Designing a minibinder for a tRNA methyltransferase

How does a small helical protein grip a surface where oily and charged side chains lie side by side? Covering hydrophobic groups is generally favorable, but stripping water from a charge is costly unless a partner replaces it. Our target, tRNA (cytidine(34)-2'-O)-methyltransferase from Pseudomonadota, poses this problem across a site made of helices, loops and a stretch of strand.

The target sequence is: MINVVLVEPEIPPNTGNVIRLCANTGVQLHLVEPLGFPLEDARMRRAGLDYHEYANMLVHPSWQAFLDRCQPDPQRSFAMTTKGKNSPFDVQFQAGDYLMFGSETRGLSEDVRNWFSRENWLRLPMRPESRSLNLSNSVAVMVYEAWRQLGLEGGS

The starting binder, 86 residues long, is: SEEKFVETAMKMAEKLAKKGSKEAEKLLKILKKFRKADKGDKKKMEELEEEMKKVHDSYKPGSDPELAENVSYLLYIVFVLIQRHL

In silico complex, binder last:
């Protein structure tokens, strides 16, 4: 299956939605701190998460800690960024791939983006002059596209 | 800060335990051990994670939906605190 990485997420409802999405789809979720919200935020409570939805989630204290622990392959890691010129729908995803998303207001920092190969800077196609998609919507689209390519294995 | 977060979690656990939650009592004990533990001691952190998993595995939500929601949220908070050190 694939990995989803939220780098420094800022909005608790978005993070809660992604946690549930990844649990429902068998995706390995990673959160990279610092988060833009306290963990006791009441909005996380409203997501109504059960333990089994977050039990396999990994929380990393920094970007470097994530790299050290997981040692992702830069060639098999994809940055979702408005600065990307390639469509994710032209990518052939593989099990173990990393799909990485930045914070809601600032996206991925330049240092983090530069870790990826430039061909792996991906942007979801949208109509001209559209606003960026909500983080949880962007993750959902990417998860289901990758899962579709992998044959929807584990799904029913 | 983590210490302030731990204090907030412990206050929540105490409140929920006063409302009759056995799970919150157990999670409070886990938080006290966490606060005292050397965070670099991965074996200790793994022991705390296993204790927390046992709380979840034995958890049966009662008839009070608000209490159940708050206990589930407390469990989530404790999980994140421990996970940061694994």
């Amino acid at each position: 299956m694939i990995n989803v990485v939220l780098v420094e997420p800022e909005i608790p409802p978005n993070t809660g939605n992604v946690i549930r999405l990844c649990a429902n789809t068998g995706v390995q979720l990673h959160l990279v701190e610092p988060l833009g919200f306290p963990l006791e935020d009441a909005r996380m409570r409203r997501a109504g998460l059960d333990y089994h939805e977050y039990a396999n989630m990994l929380v990393h204290p920094s970007w470097q800690a994530f790299l050290d622990r997981c040692q992702p392959d830069p060639q098999r890691s994809f940055a979702m960024t408005t600065k990307g010129k390639n469509s994710p729908f032209d990518v052939q995803f593989q099990a173990g791939d990393y799909l990485m998303f930045g914070s809601e207001t600032r996206g991925l920092s330049e240092d983090v983006r530069n870790w990826f190969s430039r061909e792996n800077w991906l942007r979801l196609p949208m109509r001209p002059e559209s606003r960026s998609l909500n983080l949880s919507n962007s993750v959902a689209v990417m998860v289901y596209e990758a899962w579709r390519q992998l044959g929807l294995e584990g799904g029913s | 800060s983590e210490e302030k977060f731990v204090e907030t979690a412990m206050k929540m656990a105490e409140k929920l335990a006063k409302k009759g939650s056995k799970e919150a009592e157990k999670l409070l004990k886990i938080l006290k051990k966490f606060r005292k533990a050397d965070k670099g001691d991965k074996k200790k952190m793994e022991e705390l994670e296993e204790e927390m998993k046992k709380v979840h595995d034995s958890y049966k939500p009662g008839s009070d939906p608000e209490l159940a929601e708050n206990v589930s949220y407390l469990l989530y908070i404790v999980f994140v605190l421990i996970q940061r050190h694994l």

All structures here are predicted, and every verdict on binding is computed from their interfaces rather than measured. Each step mutates the parent sequence, meaning the best design so far, and is compared with it.

1. Leu75, on the binder's fourth helix, rests against the target's Tyr51. How does predicted affinity change with L75V? It falls, and the parent sequence stays. The variant has no reliably modelled pose, so we cannot read its contacts. Valine is shorter than leucine and less suited to a helix, and either could matter.

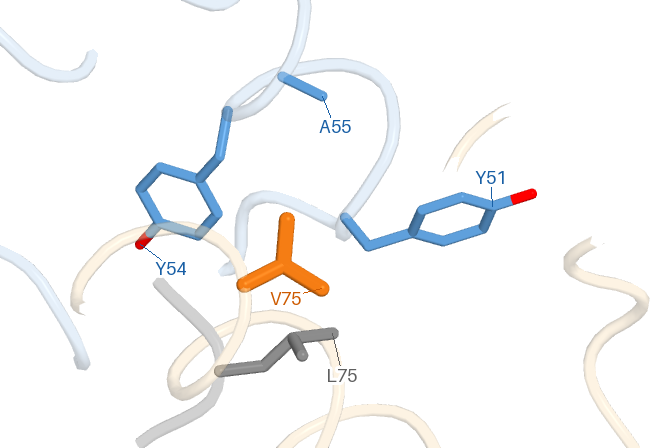
L75V, with the old side chain in gray, the new one in orange, and the target's Tyr51, Tyr54 and Ala55 in blue. Each close-up shows one of several predicted models, with close polar atoms joined by dashes; the discussion ignores those that don't recur across predictions.

2. On the same helix, Tyr73 hydrogen-bonds to the target's backbone at Glu40 and Asp41 and lies against Glu40, Met44 and Arg45. Is modelled binding tighter or looser after Y73K? Looser, so the mutation is dropped. The binder's placement becomes uncertain, but one plausible cost is a positive charge brought close to the target's Arg45.

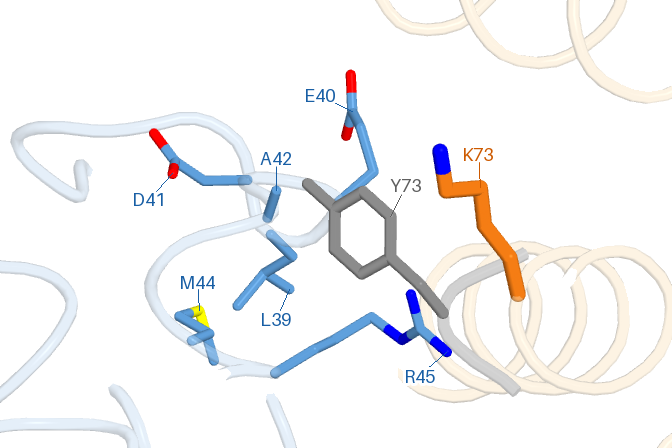
Y73K, with target residues including Glu40, Asp41, Met44 and Arg45.

3. Near the end of the fourth helix, Arg84 forms a salt bridge with the target's Glu33. Does R84K give better predicted affinity than the parent sequence has? No, poorer, and arginine stays. No trustworthy pose emerges. Since lysine keeps the charge, arginine's longer reach or its flat, hydrogen-bonding guanidinium group may be what counts.

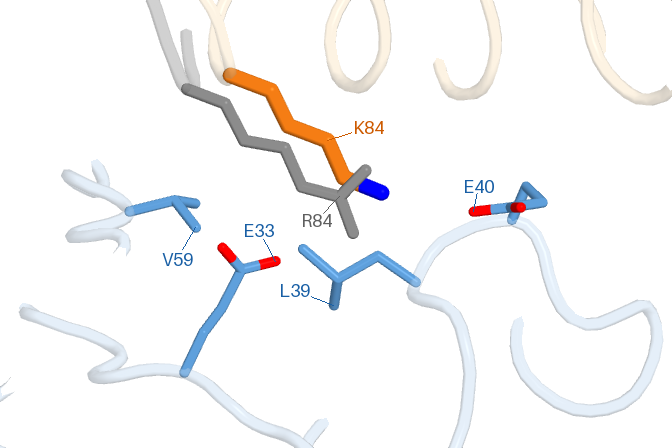
R84K beside the target's Glu33, Leu39, Glu40 and Val59.

4. Ile77, also on the fourth helix, touches the target's Glu40. What happens to predicted affinity with I77V? It holds about steady, and the parent sequence is retained. Val77 still meets Glu40, while the binder's Phe5 and Tyr73 pick up contacts with the target's Asp41 and Ala42, respectively. Isoleucine's extra carbon seems dispensable, and added contacts need not improve a design.

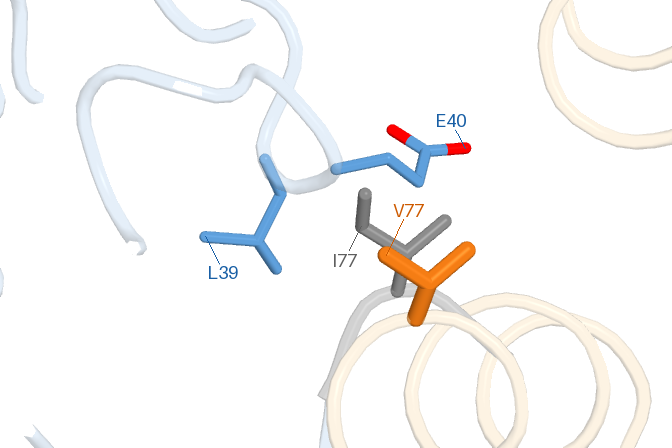
I77V next to the target's Leu39 and Glu40.

5. Return to the binder's Arg84 and its salt bridge with the target's Glu33. Should we expect tighter or looser binding after R84N? Looser, by the prediction, so we keep arginine. There is no dependable structure to inspect, but asparagine is short and neutral and cannot form that bridge. Together with lysine, it suggests that geometry matters here.

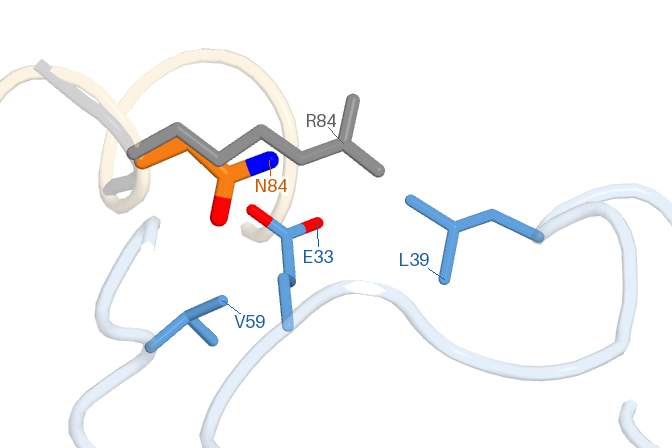
R84N laid onto the parent's pose, with the target's Glu33, Leu39 and Val59.

6. Glu69, early in the binder's fourth helix, lies against the target's Arg45. Does E69A improve computed affinity? No, it is poorer, and glutamate remains. The variant cannot be placed with confidence. Alanine removes both reach and a negative charge beside a positive side chain, which probably sacrifices a useful attraction.

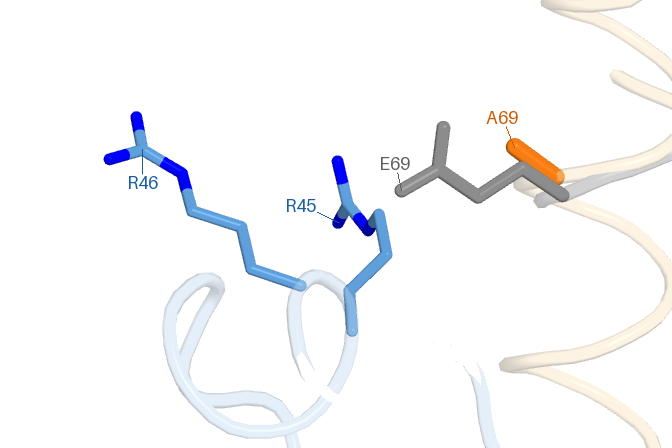
E69A overlaid on the parent's pose, with the target's Arg45 and Arg46.

7. Met12, on the binder's first helix, only grazes the target's Arg45. Which way does predicted affinity move with M12R? Down, so methionine stays. The complex is too uncertain to interpret, though repulsion between the two arginines is a reasonable guess.

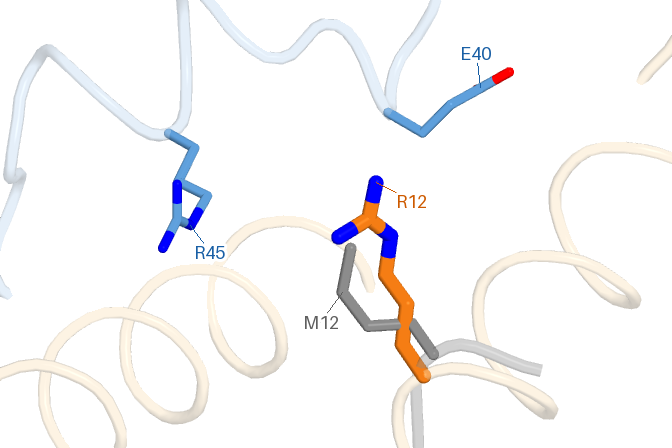
M12R near the target's Glu40 and Arg45.

8. Phe5, on the first helix, sits against the target's Leu39 and Glu40, while the binder's Arg84 pairs with the target's Glu33. Is modelled binding tighter or looser after F5Y and R84W together? Looser, and neither is kept. No convincing pose results. Losing the salt bridge would fit the other mutations at position 84, but we cannot separate that from the effect of the new hydroxyl at position 5.

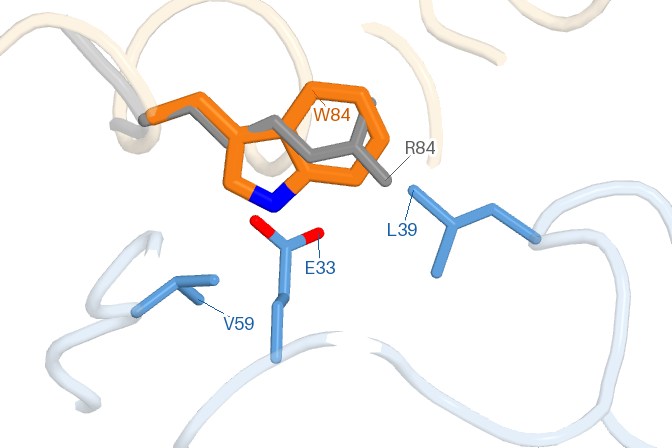
R84W laid onto the parent's pose, with the target's Glu33, Leu39 and Val59.

9. Consider the binder's Tyr73 again, bonded to the target's backbone and touching Glu40, Met44 and Arg45. Does Y73G beat the parent sequence in predicted affinity? No, it does worse and is set aside. The binding arrangement is left unclear. Glycine removes the side chain entirely and makes a helix more flexible, so both contact and local structure may suffer.

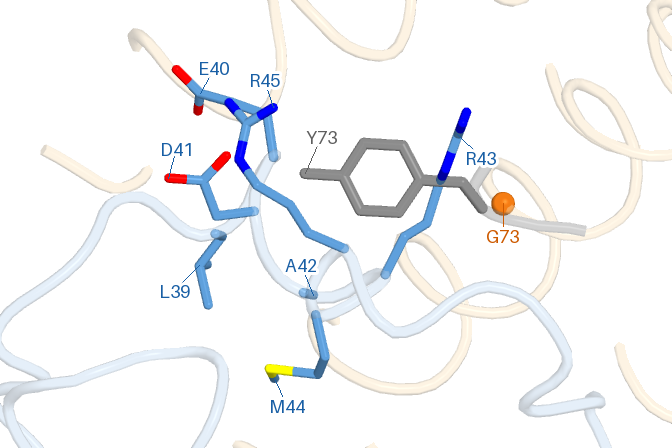
Y73G with the target's stretch from Leu39 to Arg45.

10. His56, on the binder's third helix, contacts the target's Tyr51, and the binder's Tyr73 meets Glu40, Asp41, Met44 and Arg45 across the interface. How does predicted affinity respond to H56L with Y73K? It falls, and the parent sequence stands. We get no reliable contacts. Y73K is already unfavorable alone, so the pair tells us little about leucine.

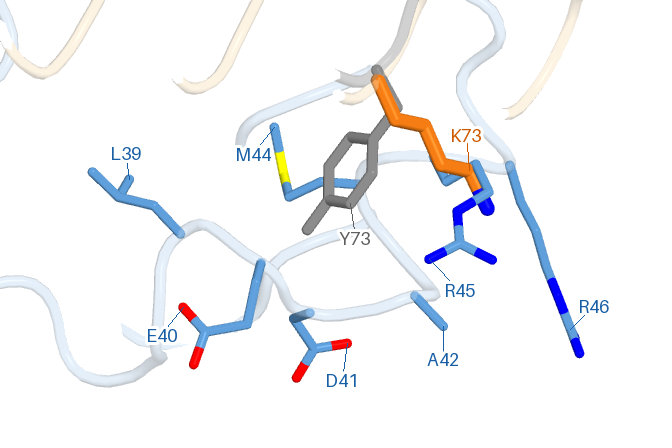
Y73K in the double variant, overlaid on the parent's pose, with target residues including Glu40, Met44 and Arg45.

11. Now take the binder's His56 alone, against the target's Tyr51. Is computed binding tighter or looser after H56L? Looser, so histidine is retained. Again the pose is uncertain. Leucine's branched shape may fit poorly beside the ring, and greater hydrophobicity is apparently not enough.

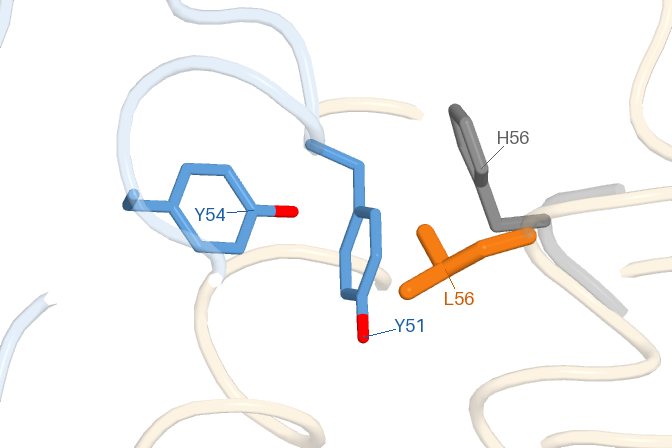
H56L laid onto the parent's pose, with the target's Tyr51 and Tyr54.

12. Tyr76, midway along the fourth helix, presses against the target's Met44 and Tyr54, and its backbone hydrogen-bonds to Tyr54. Does Y76F give better predicted affinity than the parent sequence has? Yes, and this variant becomes the parent sequence. Phe76 keeps those interactions and also reaches the target's Ile19 and Leu49. Removing the hydroxyl probably lets the ring settle among hydrophobic neighbors without burying a polar group.

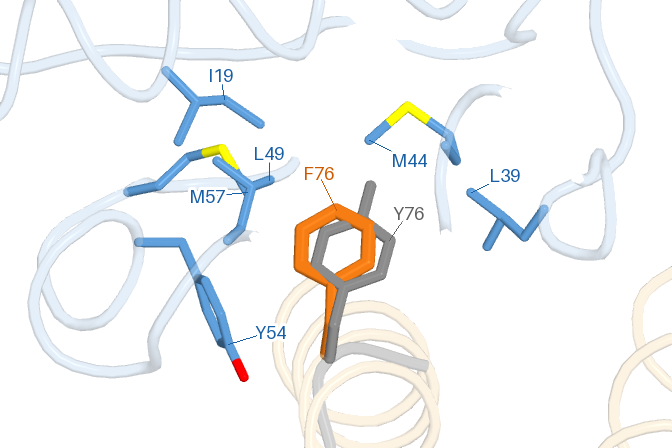
Y76F among target residues including Ile19, Met44, Leu49 and Tyr54.

13. One helical turn earlier, Ser72 just brushes the target's Leu49 and Tyr54. What does S72R do to predicted affinity? It raises it, and the mutation joins Y76F in the parent sequence. Arg72 makes only glancing contact with Leu49, Asp50 and Tyr54 on the target. Attraction to Asp50 may help, but such light contacts do not establish the cause.

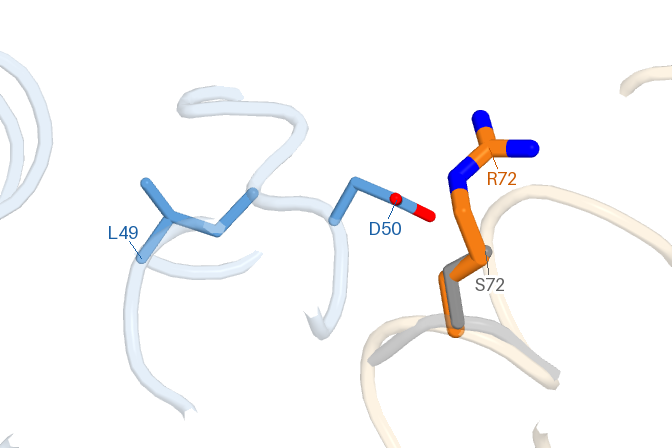
S72R beside the target's Leu49 and Asp50.

14. In this parent, the binder's His56 still touches the target's Tyr51. The binder's Tyr73 now hydrogen-bonds to the target's backbone at Leu39 and Asp41 and lies against Leu39, Met44 and Arg45. Is modelled binding tighter or looser after H56A with Y73S? Far tighter, and both are carried forward. Ala56 keeps the Tyr51 contact, and Ser73 keeps only Arg45. Meanwhile the binder's Arg72 forms a salt bridge with the target's Asp50, and Ile77 regains contact with the target's Glu40. Smaller side chains may let the helices seat better, with serine avoiding lysine's charge and some of glycine's flexibility. But neither mutation is tested alone, and the earlier substitutions at these positions have a different parent, so the credit belongs to the pair.

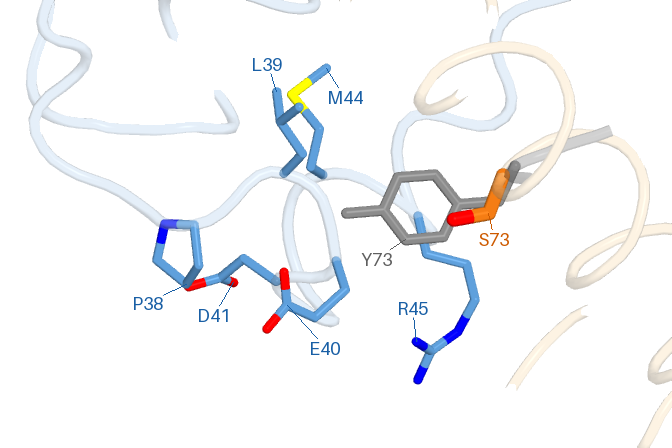
Y73S with target residues including Leu39, Asp41, Met44 and Arg45.

15. Phe5, on the binder's first helix, now rests on the target's Pro38. Does F5E improve on the predicted affinity of the parent sequence? Yes, and it is kept. Glu5 touches the target's Leu39. The binder's Leu75, Leu81 and Arg84 gain contacts with the target's Tyr51, Leu39 and Pro61, respectively, while its Met52 leaves Tyr51 and its Arg84 leaves Val59. This suggests a shift in seating, although the contacts do not explain why glutamate is favored.

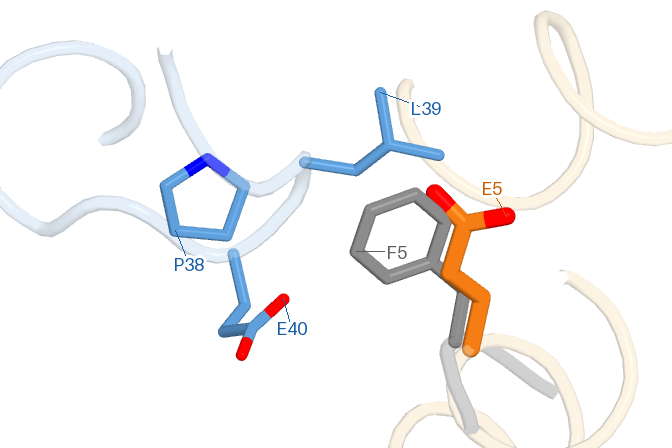
F5E near the target's Pro38, Leu39 and Glu40.

The best design of the series carries F5E, H56A, S72R, Y73S and Y76F. It ranks far above the start in predicted binding, and its interface is modelled with confidence.

Its sequence is: SEEKEVETAMKMAEKLAKKGSKEAEKLLKILKKFRKADKGDKKKMEELEEEMKKVADSYKPGSDPELAENVRSLLFIVFVLIQRHL

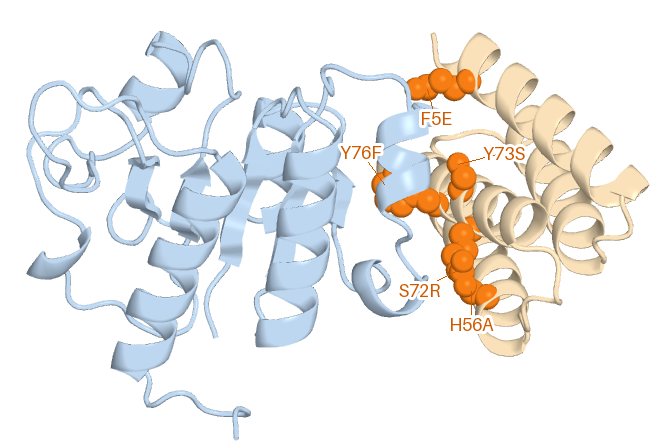
The whole final complex, with the target in pale blue, the binder in pale orange, and the side chains that differ from the start as orange spheres.

So what does this target want from a binder? The predictions favor a fourth helix with a hydrophobic center. Phenylalanine at 76 meets the target's Ile19, Met44 and Tyr54, leucine at 75 meets its Tyr51, and either isoleucine or valine serves at 77 in the starting design. The binder's Phe79, Val80, Leu81 and Gln83 extend this surface, though no step tests them.

Around that center, the predictions favor matched charges: the binder's Glu69 with the target's Arg45, Arg72 with the target's Asp50, and Arg84 with the target's Glu33. They also favor small side chains at binder positions 56 and 73, as the alanine and serine pair, and then glutamate at 5.

On the binder, they argue against positive charges at 12 or 73 near the target's Arg45, glycine at 73, leucine at 56, alanine at 69, valine at 75, a ring hydroxyl at 76, and replacing Arg84, even with lysine.